# Design review: a nanobody against ribonuclease VapC

Target, ribonuclease VapC from Actinomycetes (possibly a single domain): MIYLDSSALVTLIAERTYAAELRHFLGLRPHRPQGTSTVGFVETVRALDRIGDFPSAMRTLTTEYTEVEVTARVRDRAARLPARVRTLDAIHIASAQVLGPALDCLVTYDKRLLEVARSVGLPAEAPGLA

Starting nanobody (VHH): EVQLQESGGGLVQAGGSLRLSCAASGSTSSIIQMGWYRQAPGKQREVVAVITKRGRTSYVDSVKGRFTISRDNAKNTVYLQMNSLKPEDTAVYYCNVITFRGTVTEEWGKGTLVTVSS

A model of the two together, with the target as the first chain:
């Protein structure tokens, strides 16, 4: 599974700076499922509402992306991450971690989340950023 | 747990057509993607086509325009319509199902042989 956080999803949907690079990266992996956390759906819709008019955003997201639910396992892993990790970042990291070998990579343009993901040994990507 | 049953393989002349079918049974509500892969002798298994629960499709370039993937959600069945078959399409074709229940799990069919003769 390719795990995308809200920064990656907003990049695709709102056509932000690296949208073309991200679209190309995903296009090389068309057979790999794409997903995000329950909180990733919420964050993405709320961020899109701040940017502009996206009346179909939640419907598009739930159609195109698998929900990685915030289960007890995700909750417990997120709570054990270092205190410097922000709560939502901890949920994204834990959601990617519970995928185990099924995780292809975590995609984010949030530099803080990218650093945390790499520090815990997750394969992390920000196509076009570096 | 999901069980897969493939059918529709066989011997066909170049330029001919075949339709593969794969019926999924068991815990099918967790299926997020179905697809077809193929493995020619001495080669790695490669993706041919995938279809999501909501109907988004993707194809490898070598089959685009010749093969069509579709699904019947009520029957939990995926189809591969293979037209304009070439000898290079000769392979064992495997049904693949991706499920999500806390994590991603892949399930594979036993495969069906497709032989395309000149």
């Amino acid at each position: 599974m390719i795990y995308l956080d809200s920064s990656a999803l907003v990049t695709l949907i709102a056509e932000r700076t690296y949208a073309a690079e991200l679209r190309h990266f995903l296009g090389l992996r068309p057979h790999r499922p794409q997903g995000t956390s329950t909180v990733g759906f919420v964050e993405t819709v709320r961020a899109l509402d701040r940017i502009g008019d996206f009346p179909s955003a939640m419907r598009t997201l739930t159609t195109e992306y698998t929900e990685v639910e915030v289960t007890a396992r995700v909750r417990d892993r997120a709570a054990r991450l270092p205190a410097r990790v922000r709560t939502l970042d901890a949920i994204h990291i834990a959601s990617a971690q519970v995928l185990g070998p099924a995780l292809d990579c975590l995609v984010t343009y949030d530099k803080r989340l990218l650093e945390v993901a790499r520090s815990v040994g997750l394969p992390a990507e920000a196509p076009g950023l570096a | 747990e999901v069980q897969l049953q493939e059918s529709g393989g066989g011997l066909v002349q170049a330029g001919g057509s075949l339709r593969l079918s794969c019926a999924a049974s068991g815990s099918t509500s967790s299926i997020i993607q179905m697809g077809w892969y193929r493995q020619a002798p001495g080669k790695q298994r490669e993706v041919v086509a995938v279809i999501t629960k909501r109907g988004r499709t993707s194809y490898v370039d070598s089959v685009k325009g010749r093969f069509t993937i579709s699904r019947d959600n009520a029957k939990n069945t995926v189809y591969l319509q293979m037209n304009s078959l070439k000898p290079e399409d000769t392979a064992v074709y495997y049904c693949n199902v991706i499920t999500f229940r806390g994590t991603v799990t892949e399930e594979w069919g036993k495969g069906t042989l497709v032989t395309v003769s000149s």

The site joined a target loop (P30 to P33) to strand residues M1, T66 and V68, with helical T63 and L99 nearby. Binder CDR1, CDR2 and framework V47 met the loop, CDR2 also touched T63, and CDR3 stretched from P33 across the strands to L99 and A102. Numbering is sequential along each chain and follows no antibody scheme.

All structures and binding outcomes here were computed, and none was measured. Each variant was built on and compared with the reference, the best design up to that point.

## CDR3 and the neighboring loops

The first variant was Q33N+G102V+T103Y. Binder Q33 and T103 had hydrogen-bonded to the backbones of target H31 and L99, respectively, while G102 grazed target V98 and L99. Predicted binding was far weaker, and no reliable pose emerged. A shorter amide and a bulkier CDR3 tip may have compromised both anchors.

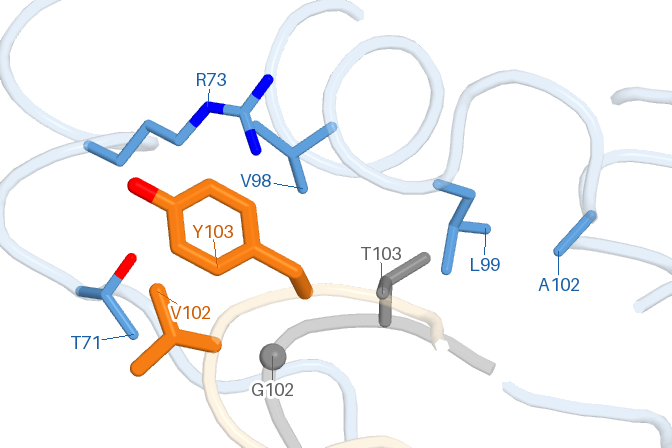
Binder T103Y and G102V near target V98, L99 and A102, with old side chains gray, new ones orange and target residues blue. These views use one predicted model apiece and draw its polar contacts as dashes; only those that persist from model to model count as bonds in the text.

T105Y replaced a CDR3 residue that had no lasting contact with the target. The predicted effect was positive, and this variant became the reference. Y105 formed no steady contact either, so the interface did not explain the gain.

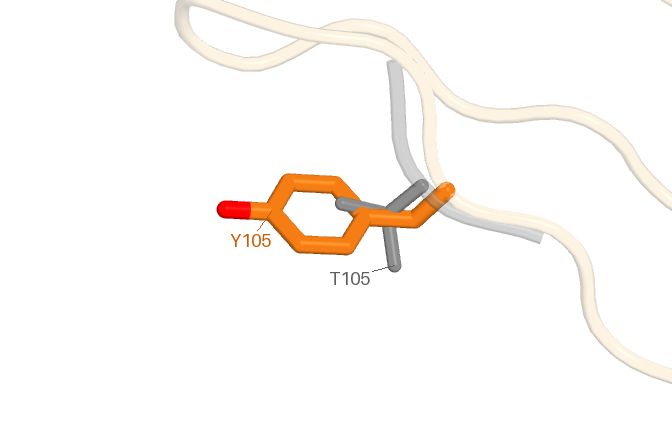
Binder T105Y, with no target residue close enough to draw.

I32E+V50I+I98Y altered binder I32 and I98, both against target P33, and V50, against target H31. Predicted affinity was much lower. I50 and Y98 kept their partners and binder R56 reached target E64, but E32 left P33 and only brushed T66. A charge probably suited this nonpolar contact poorly, though it was not tested alone.

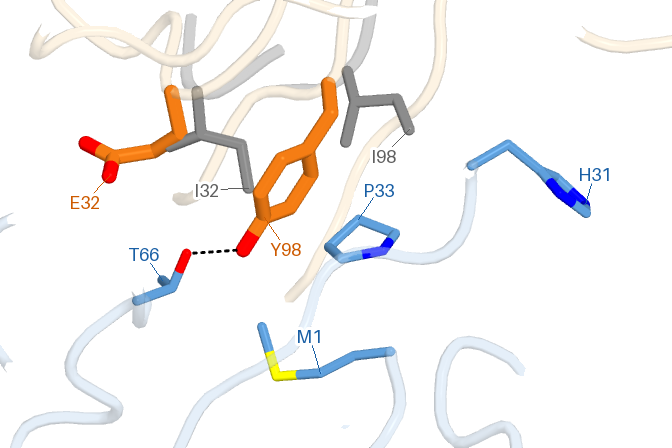
Binder I98Y and I32E near target H31, P33 and T66.

Q33L+T57A+T103G replaced both binder side chains bonded to the target backbone, at H31 and L99, along with T57, which had no stable partner. It was computed to be highly unfavorable, leaving the pose uncertain. Glycine may have loosened the CDR3 tip while also removing its packing against L99.

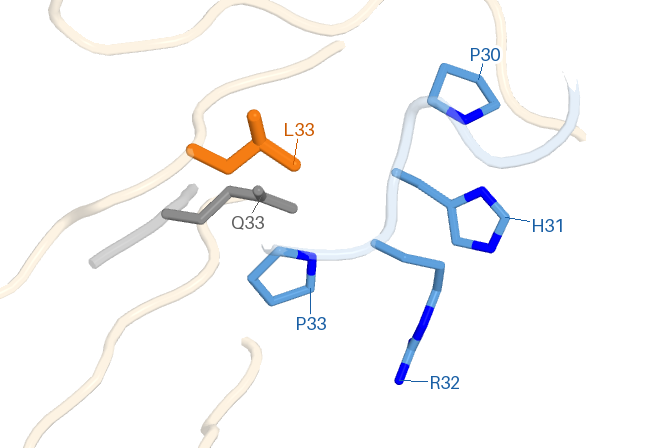
Binder Q33L beside target P30, H31, R32 and P33.

## Around target P33 and T63

In I32L+R54V+R56G, the original binder residues had rested on target P33, rested on T63 and formed a salt bridge with E64, respectively. The predicted effect was strongly negative. L32 moved to T66, V54 stayed on T63 and G56 lost contact. Removing two arginines near acidic E64 plausibly contributed.

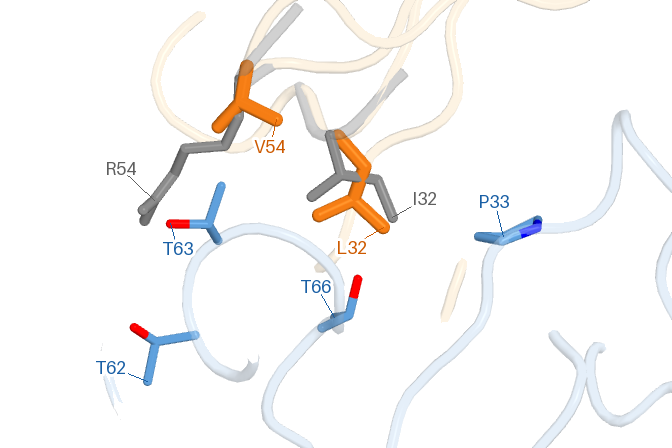
Binder R54V and I32L near target P33, T63 and T66.

I32T+F100M changed the binder's I32, on target P33, and F100, which covered target M1, T66 and V68. Predicted binding weakened sharply. T32 left P33 and scarcely reached T66, while M100 kept T66 and V68 but lost M1. Reduced nonpolar coverage at either position could account for this.

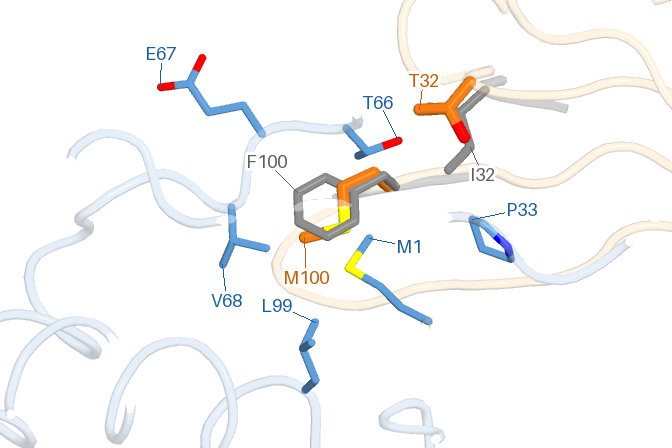
Binder F100M and I32T near target M1, P33, T66 and V68.

I32Y changed only the binder isoleucine on target P33. It was predicted to destabilize the complex severely, and the binder could not be placed with confidence. Tyrosine was perhaps too large for the space available in this pose.

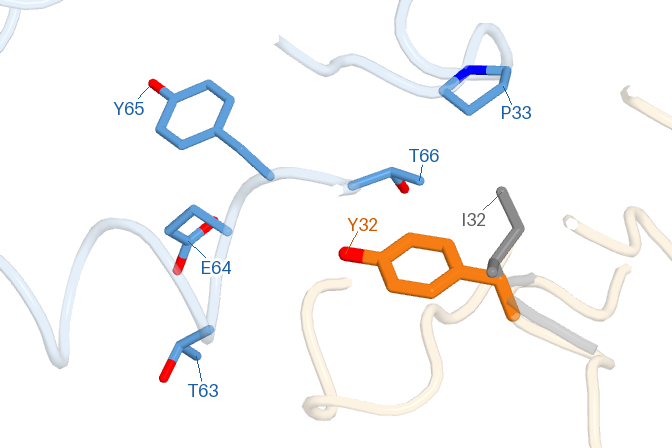
Binder I32Y, overlaid on the reference pose, near target P33, T63 and T66.

## The P30 to P33 loop

Q33L+I98F replaced the binder glutamine bonded to the backbone of target H31 and the isoleucine on P33. Predicted affinity was higher, and both replacements entered the reference. L33 lay against target H31, R32 and P33, and F98 against P33. Binder V50 gained target P30, while V104 lost A102. Broader packing on the loop apparently outweighed the lost hydrogen bond.

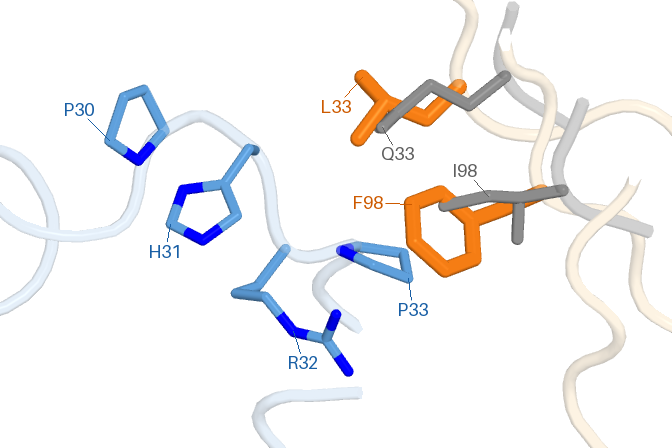
Binder Q33L and I98F against target P30, H31, R32 and P33.

S58L enlarged a CDR2 serine that touched target P30. This was computed to be unfavorable. L58 still met P30, and binder R54 gained a salt bridge to target E64, so the contacts offered no clear reason for the decline.

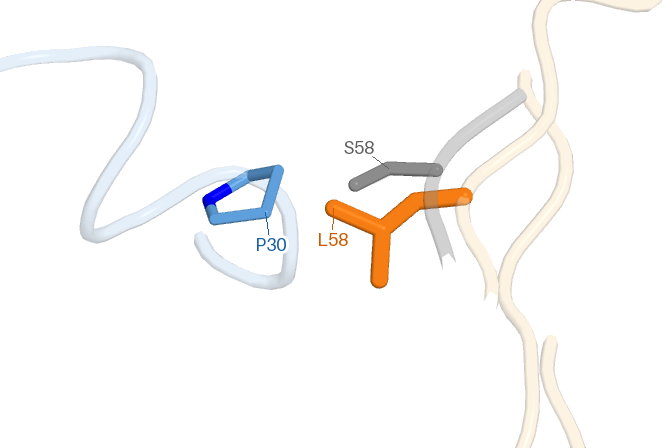
Binder S58L beside target P30.

F98I reverted the binder phenylalanine on target P33. Predicted binding was weaker. I98 still touched P33 and binder V104 gained P33 and A102, but L33 lost its packing on P33, as did T103 on L99. This isolated a benefit of F98 in this background, perhaps because its ring helped seat neighboring side chains.

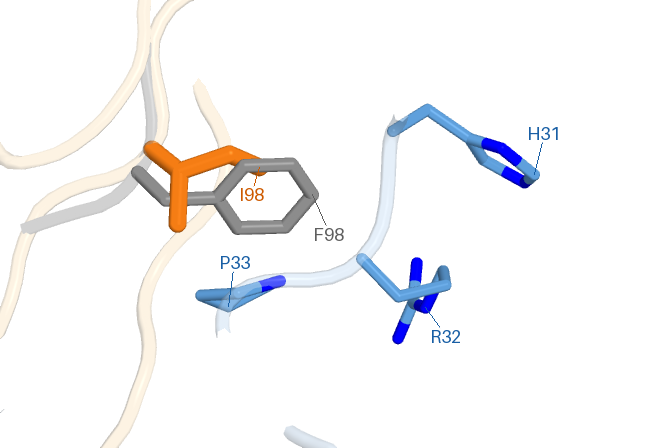
Binder F98I near target H31, R32 and P33.

## The strand surface at M1 and T66

F98I+F100N removed the binder rings lying on target P33 and on M1, T66 and V68. Predicted affinity fell steeply, with no dependable pose. The loss exceeded that of F98I alone, suggesting that a small polar residue at 100 could not hold CDR3 in this background.

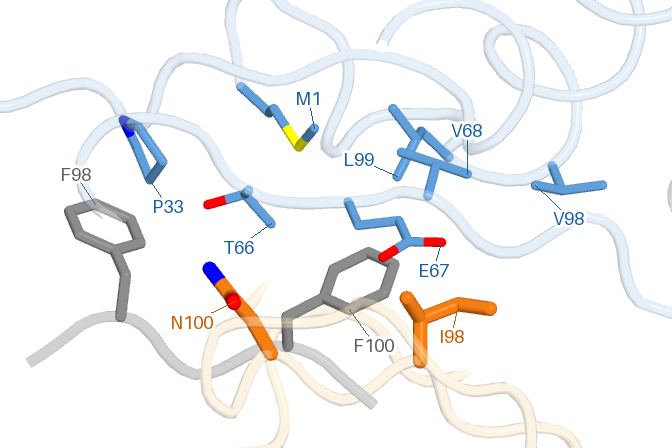
Binder F100N and F98I near target M1, P33, T66 and V68.

L33Q+F100L+V104G changed binder L33, on target H31 to P33, F100, on the strand patch, and V104, on M1. The predicted effect was large and negative. Q33 regained its backbone bond, but L100 held only T66 and G104 hardly touched the target. Binder F98 reached M1 and A102, and E106 paired with target R32, while the V50–P30, R56–E64 and T103–L99 contacts (binder first) broke. Trimming two nonpolar CDR3 side chains likely cost more than the new contacts repaid.

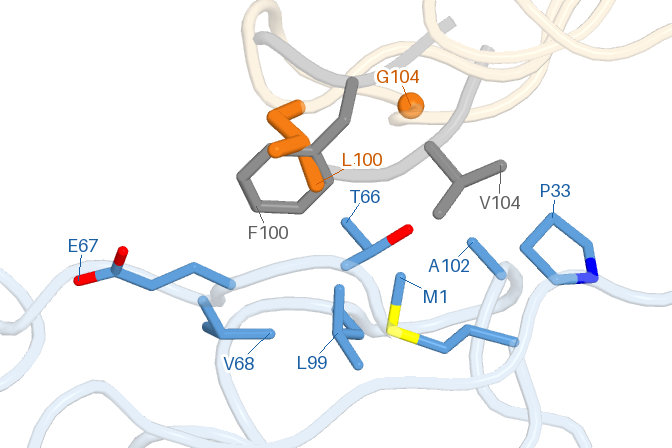
Binder F100L and V104G near target M1, T66, V68 and L99.

L33Q+S58L+F100N also replaced binder L33 on the loop and F100 on the strands, together with S58 on target P30. It was predicted to stabilize the complex and became the reference.

The pose shifted. Q33 bonded to the H31 backbone and touched P33, L58 met P30, and N100 rested on T66 while bonding to the backbone of target E67. Binder G102 formed a backbone-to-backbone hydrogen bond with target E69, and framework Y37 packed against H31 and bonded to R32. Binder I32 left P33, V50 left P30 and R56 lost E64. Since S58L and F100N had each appeared in poorer variants, the gain probably depended on the combination, with F98 present and new hydrogen bonds replacing some packing.

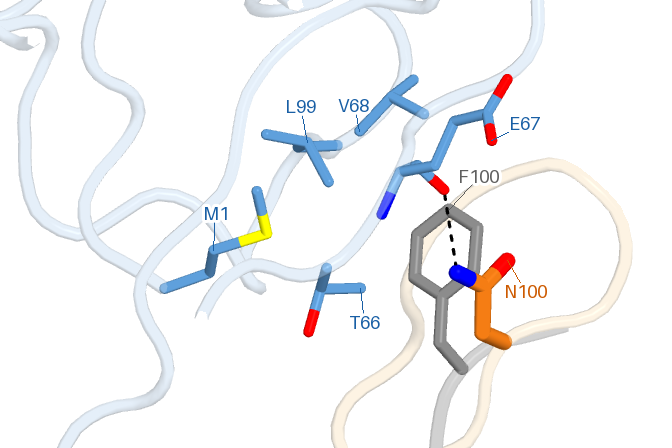
Binder F100N near target M1, T66, E67 and V68.

## The flanks of CDR3 and the CDR2 contacts

I32F+V104I+Y105G replaced binder I32, now on target T66, V104, on M1 and L99, and Y105, which skimmed R73 and A102. Predicted affinity was lower. F32 added P33, I104 added T66, and G105 only grazed A102. Extra contact brought no net benefit, possibly because of crowding or a more flexible CDR3.

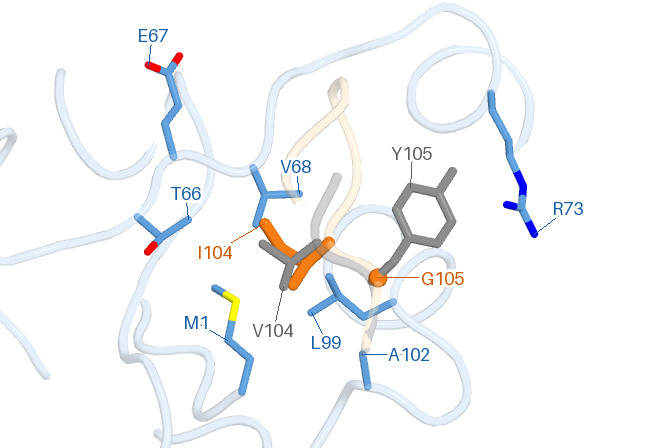
Binder V104I and Y105G near target M1, T66, R73, L99 and A102.

R54F+T103I changed binder R54, which packed on target T63 and bonded to its backbone, and T103, which lay on target V98. The pair was computed to be unfavorable. I103 kept V98, whereas F54 had no steady partner, making the lost T63 anchor the likelier cause.

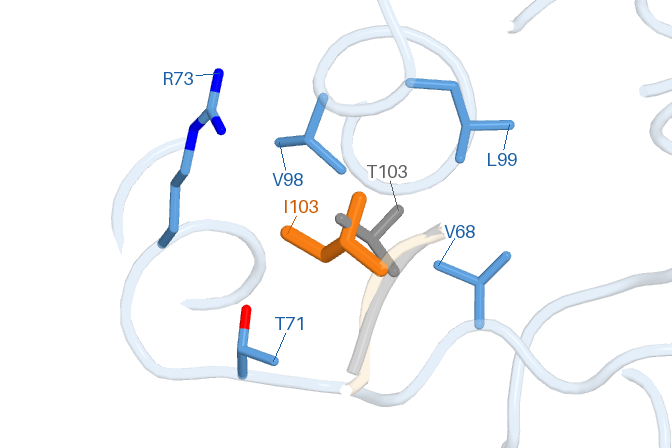
Binder T103I near target V68, V98 and L99.

V50H+L58K+T103I altered the binder residues against target H31, P30 and V98, respectively. Predicted binding was much weaker. Each kept its partner, and H50 added a hydrogen bond to H31, but binder Y37 lost its packing there. Larger, polar side chains may have disturbed the fit around the loop.

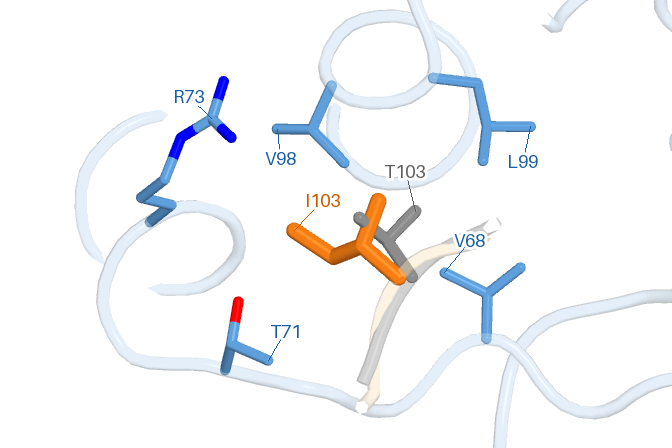
Binder T103I, from the variant with V50H and L58K, near target V98 and L99.

Q33T+V50T+R54L replaced binder Q33 and R54, bonded to the backbones of target H31 and T63, and V50, which packed on H31. It was predicted to destabilize the complex greatly. T50 stayed on H31 and binder I32 regained P33, but T33 barely reached P33 and L54 lost contact. Both backbone bonds were gone, the probable source of the loss.

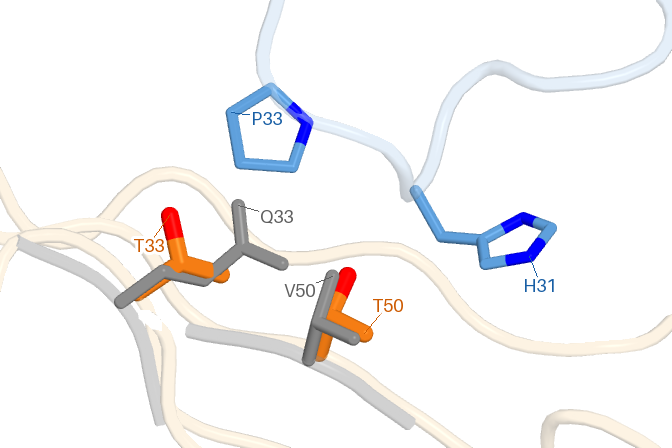
Binder Q33T and V50T near target H31 and P33.

## What the target asks of a binder

The best design carried S58L+I98F+F100N+T105Y, with Q33 restored. Its modelled interface was confident, and its predicted binding was far stronger than at the start.

Final sequence: EVQLQESGGGLVQAGGSLRLSCAASGSTSSIIQMGWYRQAPGKQREVVAVITKRGRTLYVDSVKGRFTISRDNAKNTVYLQMNSLKPEDTAVYYCNVFTNRGTVYEEWGKGTLVTVSS

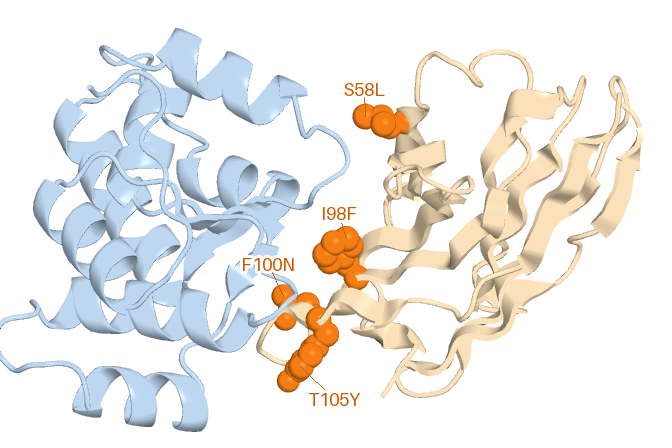
The final complex, with the target pale blue, the binder pale orange and side chains that differ from the start as orange spheres.

At the target's P30 to P33 loop, the predictions favored close, largely nonpolar packing: binder F98 on R32 and P33, and V47, V50 and Y37 on H31. Polar support came from Q33 at the H31 backbone and from Y37 and E106 at R32. On the other flank, binder R54 supplied a long hydrogen-bond donor for the T63 backbone.

Along the strands, the favored arrangement paired binder N100 and G102 with the backbones of target E67 and E69, flanked by I32 on T66, V104 on M1 and L99, and T103 on V98. N100 and L58 were favorable only when introduced together, alongside Q33 and F98. Y105 helped for reasons the contacts left unexplained.

The predictions argued against tyrosine at binder 32 and against losing the ring at 98. With less certainty, because the replacements came in groups, they also disfavored any other change tried at 32, polar residues at 50, nonpolar residues at 54 and new glycines at 103 to 105.